# Editing a minibinder against L-ribulose-5-phosphate 4-epimerase

The starting design was an 81-residue, four-helix minibinder set against a helix and neighbouring loops of bacterial L-ribulose-5-phosphate 4-epimerase. All structures and binding effects described here were computed, not measured.

Target sequence: MSETKNLEYMEIRDQICDVCHKMWQLGWVAANDGNVSVKLEDGTFLATPTGISKSFITPDKLVHINANGEILDGPEGAKPSSEIKMHLRCYEEREDVRSVVHAHPPTATGYAVAHLDLDRYTMIETIIAIGSVPVTPFGTPSTYEVPEAIAPYLQKHDVLLLANHGALTVGCDLITAYYRMETLELYAKISLTAHLLGGEKEVSKENIDRLINMREGYGVTGKHPGFKRYRKE

Starting binder: MEKLKKMDFEEFKKAFKEYREKDPEVAKGYEKLKEEYPSLDEEDIAIKMASAYKQYAYKDGEISLSELLKEAFEALDEQYR

Folding the sequences together gives this model.
Amino acid sequence: MSETKNLEYMEIRDQICDVCHKMWQLGWVAANDGNVSVKLEDGTFLATPTGISKSFITPDKLVHINANGEILDGPEGAKPSSEIKMHLRCYEEREDVRSVVHAHPPTATGYAVAHLDLDRYTMIETIIAIGSVPVTPFGTPSTYEVPEAIAPYLQKHDVLLLANHGALTVGCDLITAYYRMETLELYAKISLTAHLLGGEKEVSKENIDRLINMREGYGVTGKHPGFKRYRKE
Amino acid sequence: MEKLKKMDFEEFKKAFKEYREKDPEVAKGYEKLKEEYPSLDEEDIAIKMASAYKQYAYKDGEISLSELLKEAFEALDEQYR
Repeated sequence: MSETKNLEYMEIRDQICDVCHKMWQLGWVAANDGNVSVKLEDGTFLATPTGISKSFITPDKLVHINANGEILDGPEGAKPSSEIKMHLRCYEEREDVRSVVHAHPPTATGYAVAHLDLDRYTMIETIIAIGSVPVTPFGTPSTYEVPEAIAPYLQKHDVLLLANHGALTVGCDLITAYYRMETLELYAKISLTAHLLGGEKEVSKENIDRLINMREGYGVTGKHPGFKRYRKE
Repeated sequence: MEKLKKMDFEEFKKAFKEYREKDPEVAKGYEKLKEEYPSLDEEDIAIKMASAYKQYAYKDGEISLSELLKEAFEALDEQYR
């Protein structure tokens, strides 16, 4: 009861909880799956705890940690998500990143399980927002294998698939990282549907380049791979 | 030999570049990847090779870095046919 009276960053905490609830409602997470973090102005982080369903997250259950993953504040006995090393590596690799979202959106995760990069340039909004999405190598969850697998890709991508695992998005704020996860799952659904209907028909290379160049006019931040095809034709 | 299994990406990138210059079959495989993936620059190809290499770095027995790189090329060729 008394732990909630000293909650700093209440607006950010509410946003994290809202995103967590949405991810559960959208069917992107089951049980304790998924995790969200936000980098604060002082270089510390708010993160989802281990062992709690995203449908039950409340502001008082979030953990406040430093860059080493050490608890600065939180409920008695609480620990950050077991996957926090992955989040911390994103912040280490990308100074422009202020939020990281990890979930298991079913269609996108299907591509991660199939080891199929999402690299067909088919939807206008997806081309502008995220570009191609590679599958990064398998790493044992909760180990440094995952940070090591994703680090090279973070130099060019805001959206990653994690082999046999799920998806990871980064953003300059929480809502941006969350919207990238929405865009990813929609992209995956549409790509699968087009494939089942006889094959994906891509936008022309010239129009892909035009769309990528429109990012500045739309105020889209972060990294974009440009035209990159990780699967051979 | 054991260090081959735990090479980080920067160490891998350096070794891959070194072997592209020293080993004609690694050089040939690299040029084939450039042809098959024309949208990828040198670093992108290194990332792709590092991913494939990791899959084979845990094989038992003694295997050279050159042999692991060649197996990684073959895996990429087979995976996306």

Every residue numbered above 100 belongs to the target, and the rest to the binder. On binder helix 3, Ile47 lay against Pro152 and Tyr153, while Asp44 formed salt bridges with Lys156 and Lys228. Asp41 and Glu43 also paired with Lys156. The binder loop containing Tyr37, Ser39 and Leu40 followed the target's tail, from Phe227 to Lys232.

## Tyr58 to Gln and Arg81 to Lys

This pair of edits was predicted to strengthen binding. Position 58, on helix 3, had no stable target contact with either side chain, and lysine at the binder's end lost arginine's faint touch on Lys232. The contacts did not explain the gain. Both edits were kept.

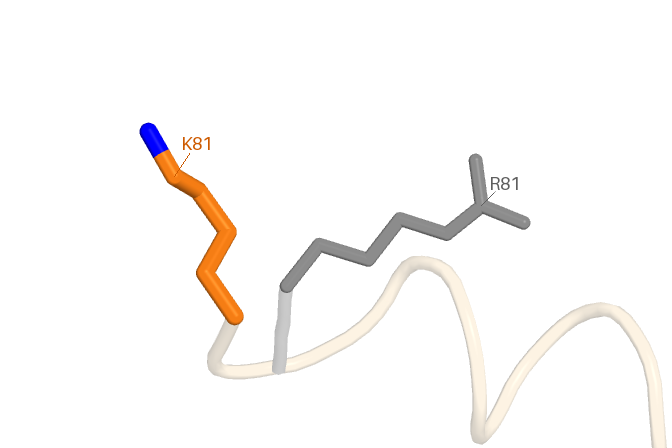
Arg81 to Lys, with the old side chain gray and the new orange; target residues, blue in other close-ups, are too distant to appear. Only one of the repeated predictions is pictured each time, with dashes for its possible hydrogen bonds; some don't hold up in repeat predictions, and the text doesn't count them.

## Glu36 to Leu

Changing Glu36 to Leu left predicted affinity about level with the best design so far. This helix 2 position traded a salt bridge with Lys232 for packing against it and a backbone hydrogen bond with Glu233, perhaps an even exchange. The edit was not kept.

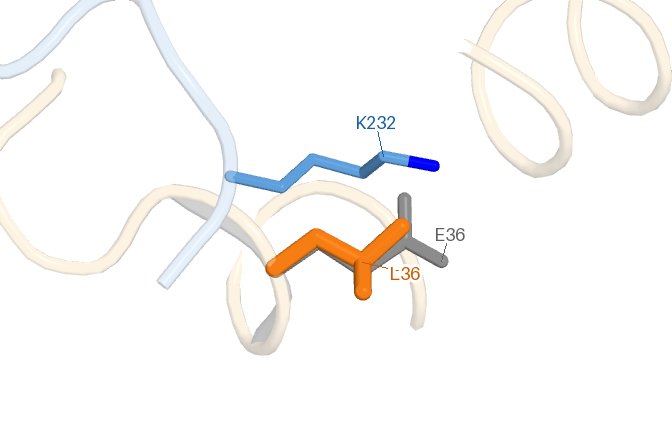
Glu36 to Leu beside target Lys232.

## Phe9 to Tyr, Glu36 to Asp, Tyr37 to Phe and Asp44 to Gly

These four edits were predicted to be severely damaging, and were discarded. The mutant could not be placed reliably on the target. Glycine could not supply Asp44's two salt bridges, a plausible cause, but the other edits also altered interface residues.

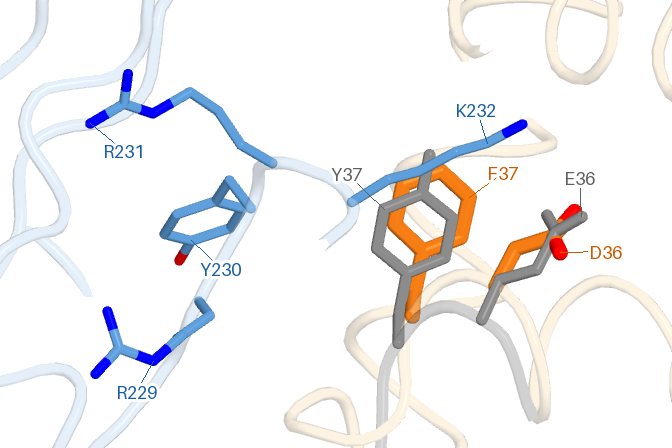
Tyr37 to Phe and Glu36 to Asp, overlaid on the earlier pose near target residues Arg229 through Lys232.

## Phe9 to Tyr, Tyr19 to Val, Ser39 to Gly and Lys54 to Phe

Predicted affinity rose with this combination. On helix 1, Tyr9 preserved the contact with Pro152, and position 19 stayed off the interface. Gly39 gave up serine's hydrogen bond to the Arg229 backbone and only grazed the tail. On helix 3, Phe54 replaced lysine's hydrogen bond to the Phe138 backbone with nonpolar packing against Pro152.

The binder shifted, bringing Pro38 against Tyr230 and Lys232 and pairing Glu36 with Arg231, while Tyr37 and Leu40 lost some tail contacts. No single edit could be credited, and all four were carried forward.

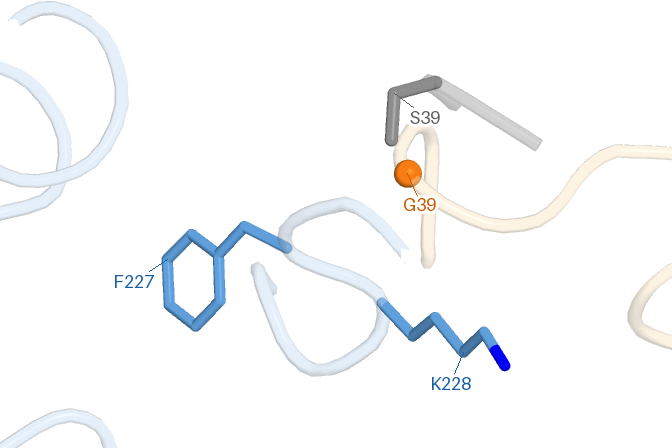
Ser39 to Gly near target Phe227 and Lys228.

## Glu36 to Leu in the shifted binder

Glu36 to Leu was now expected to enhance affinity, and was retained. Leucine lay against Arg231 in place of the salt bridge, and the backbone hydrogen bond with Lys232 survived. Tyr37 regained Tyr230, and Lys81 settled against Arg231 despite their like charges. The shifted pose may explain why the same edit fared differently here.

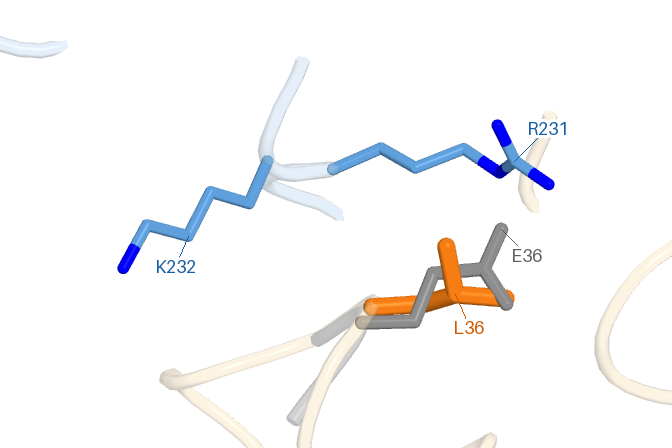
Glu36 to Leu with target Arg231 and Lys232.

## Ala50 to Ser

Ala50 to Ser was predicted to be advantageous and joined the design. Alanine, on helix 3, had made no lasting target contact, and serine only brushed Pro152. Phe54, however, gained contact with Glu145, suggesting an indirect benefit through the seating of the helix.

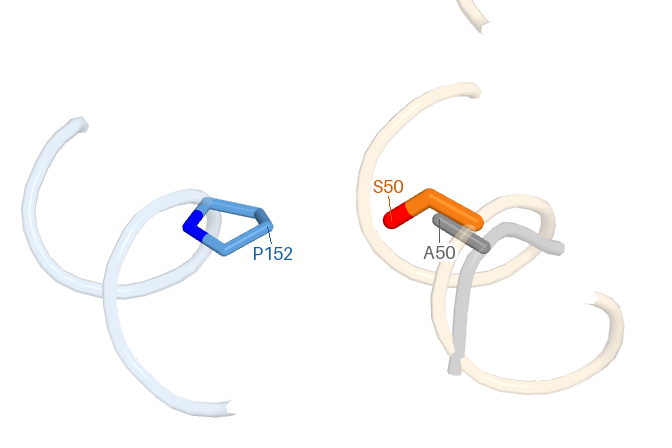
Ala50 to Ser near target Pro152.

## Ala46 to Ser

Ala46 to Ser, one helical turn earlier, was predicted to be tolerated, without benefit. Neither side chain engaged the target, so the added hydroxyl apparently had nothing to contribute there. Alanine stayed.

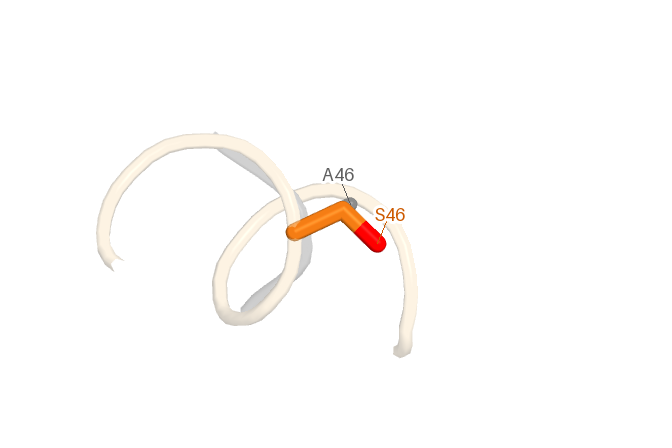
Ala46 to Ser, with no target residue close enough to show.

## Glu10 to Lys

Predicted affinity hardly moved with Glu10 to Lys. This helix 1 position lay outside the interface before and after, which probably explains why reversing its charge mattered little. The edit was set aside.

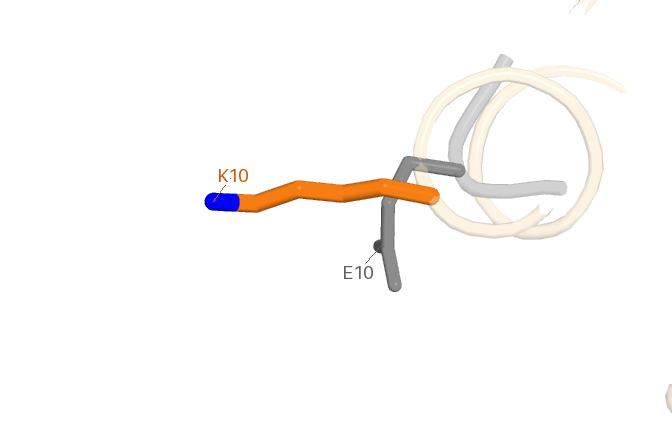
Glu10 to Lys, with no target residue in range.

## Pro38 to Asp

Pro38 to Asp was predicted to weaken binding and was rejected. Aspartate maintained the packing against Tyr230 and Lys232, adding a backbone hydrogen bond to the former and a salt bridge to the latter. These contacts did not account for the loss. Proline restricts its backbone and may have held the loop in a useful shape.

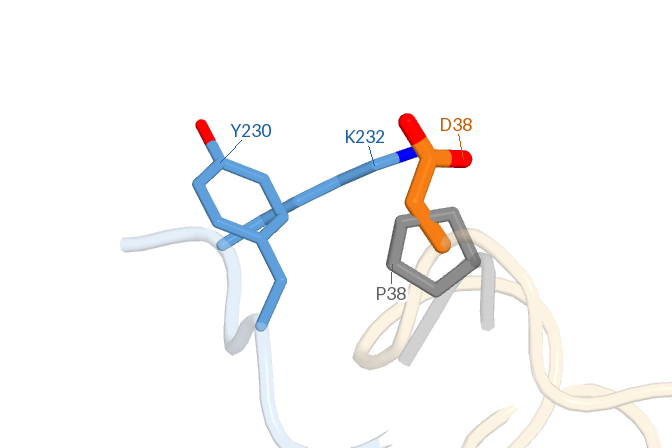
Pro38 to Asp beside target Tyr230 and Lys232.

## Leu40 to Ala

With Leu40 to Ala, predicted affinity fell sharply. Leucine had rested on Lys228, whereas alanine met Phe227 and Tyr230. Asp44 also lost its packing and salt bridge with Lys228, suggesting that leucine's bulk helped position that lysine. Leucine remained.

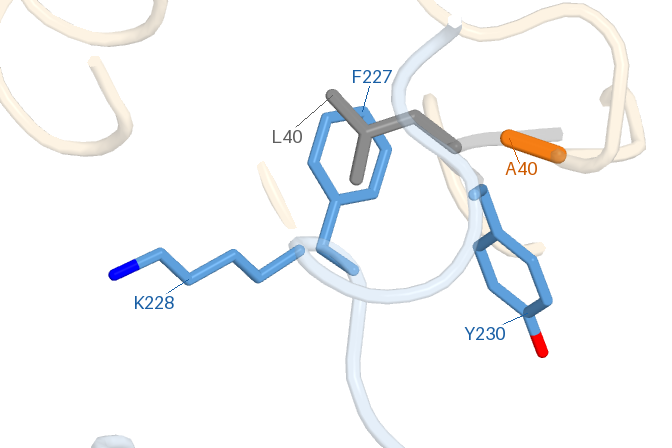
Leu40 to Ala among target Phe227, Lys228 and Tyr230.

## Tyr37 to Arg

Tyr37 to Arg was expected to reduce affinity greatly, and was dropped. Tyrosine had spanned Arg229, Tyr230 and Arg231, hydrogen bonding to the last. Arginine kept only the packing against Arg231, the binder moved, and Leu36 and Pro38 lost tail contacts. A positive charge probably suited this basic stretch poorly, besides lacking the ring's broad surface.

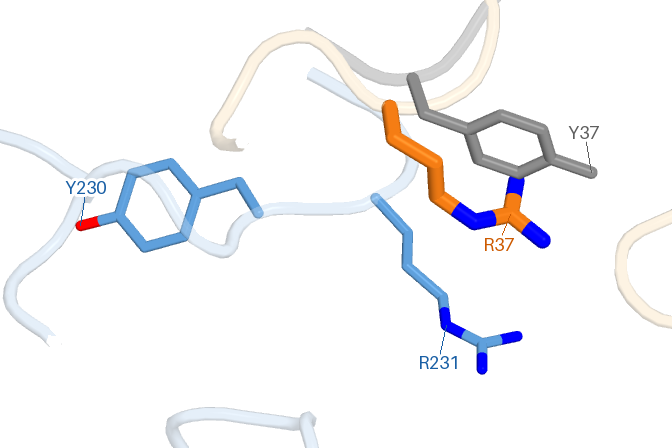
Tyr37 to Arg near target Tyr230 and Arg231.

## Gly39 to His, Asp44 to Glu, Gln58 to Tyr and Lys81 to Arg

Together these edits were predicted to weaken binding drastically, and none was kept. No dependable pose emerged. In the best design so far, Gly39 skimmed the tail, Asp44 bridged two target lysines, Gln58 hydrogen bonded to the Phe138 backbone, and Lys81 touched Arg231. Every replacement was larger, so crowding was possible, but the cause was not isolated.

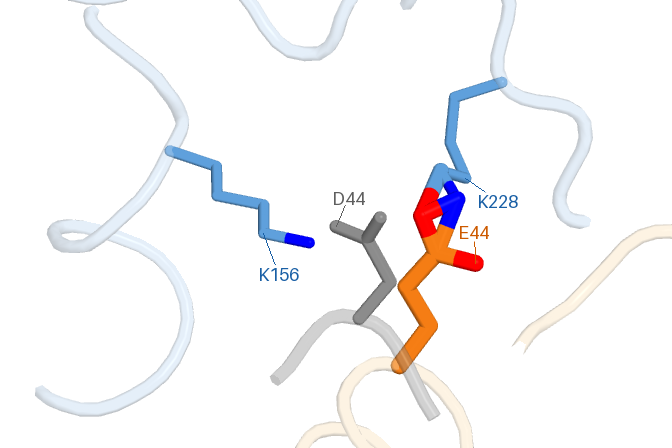
Asp44 to Glu with target Lys156 and Lys228.

## Tyr37 to Gln

Tyr37 to Gln was predicted to be highly damaging. Glutamine held none of tyrosine's tail contacts, and Leu36, Gln79 and Tyr80 lost hydrogen bonds to the target. Since a neutral replacement also fared badly, loss of the tyrosine side chain seemed a better common explanation than charge. Tyrosine stayed.

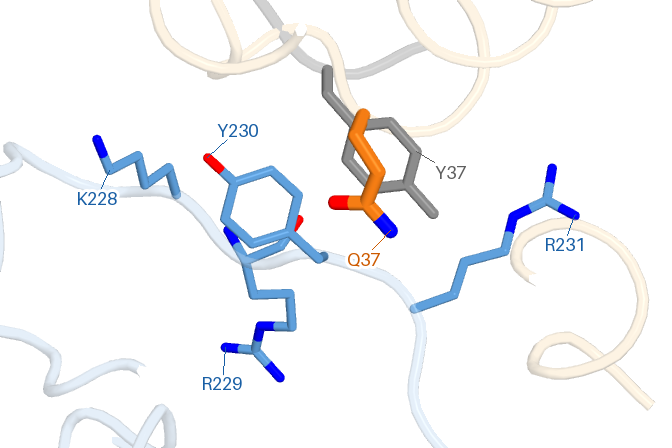
Tyr37 to Gln alongside target residues Lys228 through Arg231.

## Asp44 to Asn and Lys81 to Arg

Predicted affinity fell steeply for this double mutant, which was discarded. Asparagine still lay against Lys228 but, being neutral, lost both salt bridges. Arg81 met Arg231 much as lysine had. The missing negative charge was the likelier cause, although neither edit was tested alone.

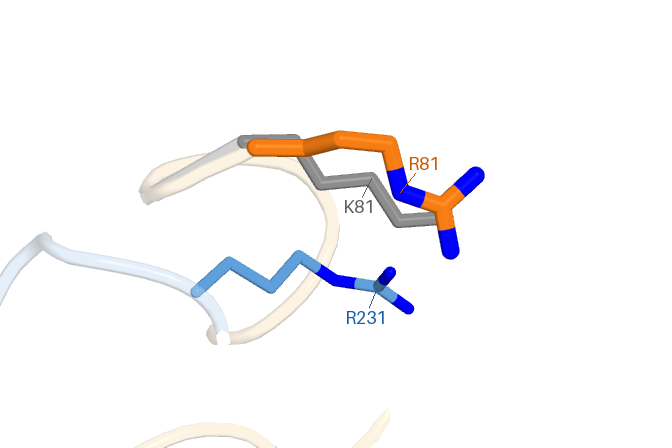
Lys81 to Arg beside target Arg231.

## Gly39 to Lys and Ile47 to Leu

These two edits were expected to reduce affinity and were not adopted. Where glycine had only skimmed the tail, Lys39 pressed against the like-charged Lys228. Leu47 retained Pro152 and Tyr153 and added a backbone hydrogen bond to Tyr153, but lost Lys156. Ser51 and Phe54 also lost packing. Either repulsion or a poorer fit of helix 3 could have been responsible.

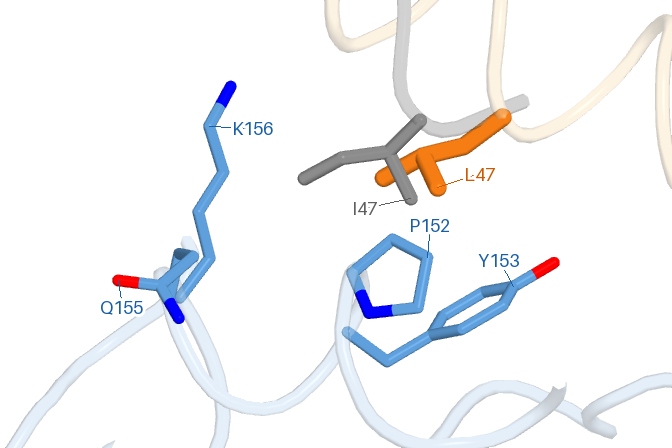
Ile47 to Leu among target Pro152, Tyr153, Gln155 and Lys156.

## Leu36 to Val

Leu36 to Val left predicted affinity essentially unchanged. Valine preserved both the packing against Arg231 and the backbone hydrogen bond with Lys232, so a smaller nonpolar side chain appeared sufficient. Leucine was retained.

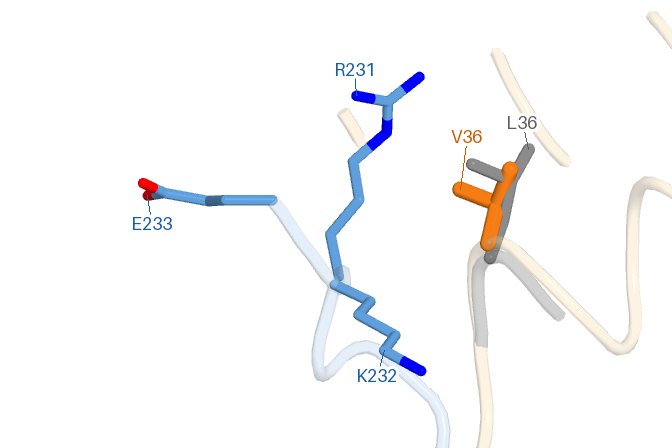
Leu36 to Val near target Arg231, Lys232 and Glu233.

## The final design and what the target favors

The best design overall was the one reached with Ala50 to Ser: MEKLKKMDYEEFKKAFKEVREKDPEVAKGYEKLKELYPGLDEEDIAIKMSSAYFQYAQKDGEISLSELLKEAFEALDEQYK

It also carried Phe9 to Tyr, Tyr19 to Val, Glu36 to Leu, Ser39 to Gly, Lys54 to Phe, Tyr58 to Gln and Arg81 to Lys. Its interface was modelled with confidence, and its predicted binding was far stronger than the starting design's.

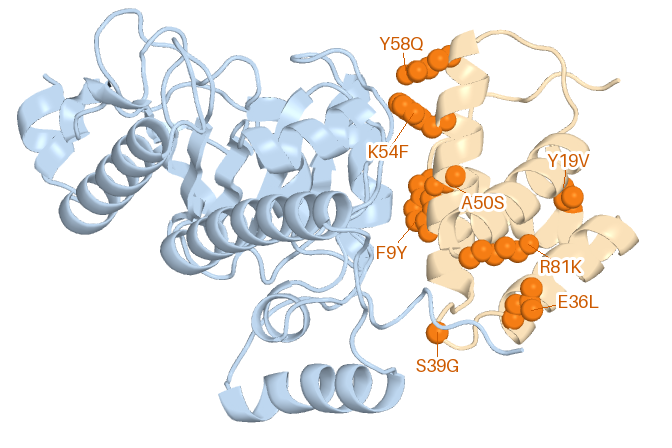
The final complex, with the target pale blue, the binder pale orange and side chains that differ from the start as orange spheres.

Along the target's basic tail, the predictions favor a shaped packing surface: tyrosine at binder position 37, proline at 38, leucine at 40, and leucine or valine at 36. Facing target Lys156 and Lys228, they favor aspartate at 44, supported by Asp41, although position 44 was only ever edited in combination. Helix 3 completes the modelled interface, with Ile47 on Pro152 and Tyr153, Ser51 and Phe54 on Pro137, and serine preferred to alanine at 50.

The predictions argue against swapping Tyr37 for a flexible polar residue, shrinking Leu40 or replacing Pro38 with aspartate, even for an extra salt bridge. More tentatively, they discourage altering Asp44 or putting a bulky side chain at position 39.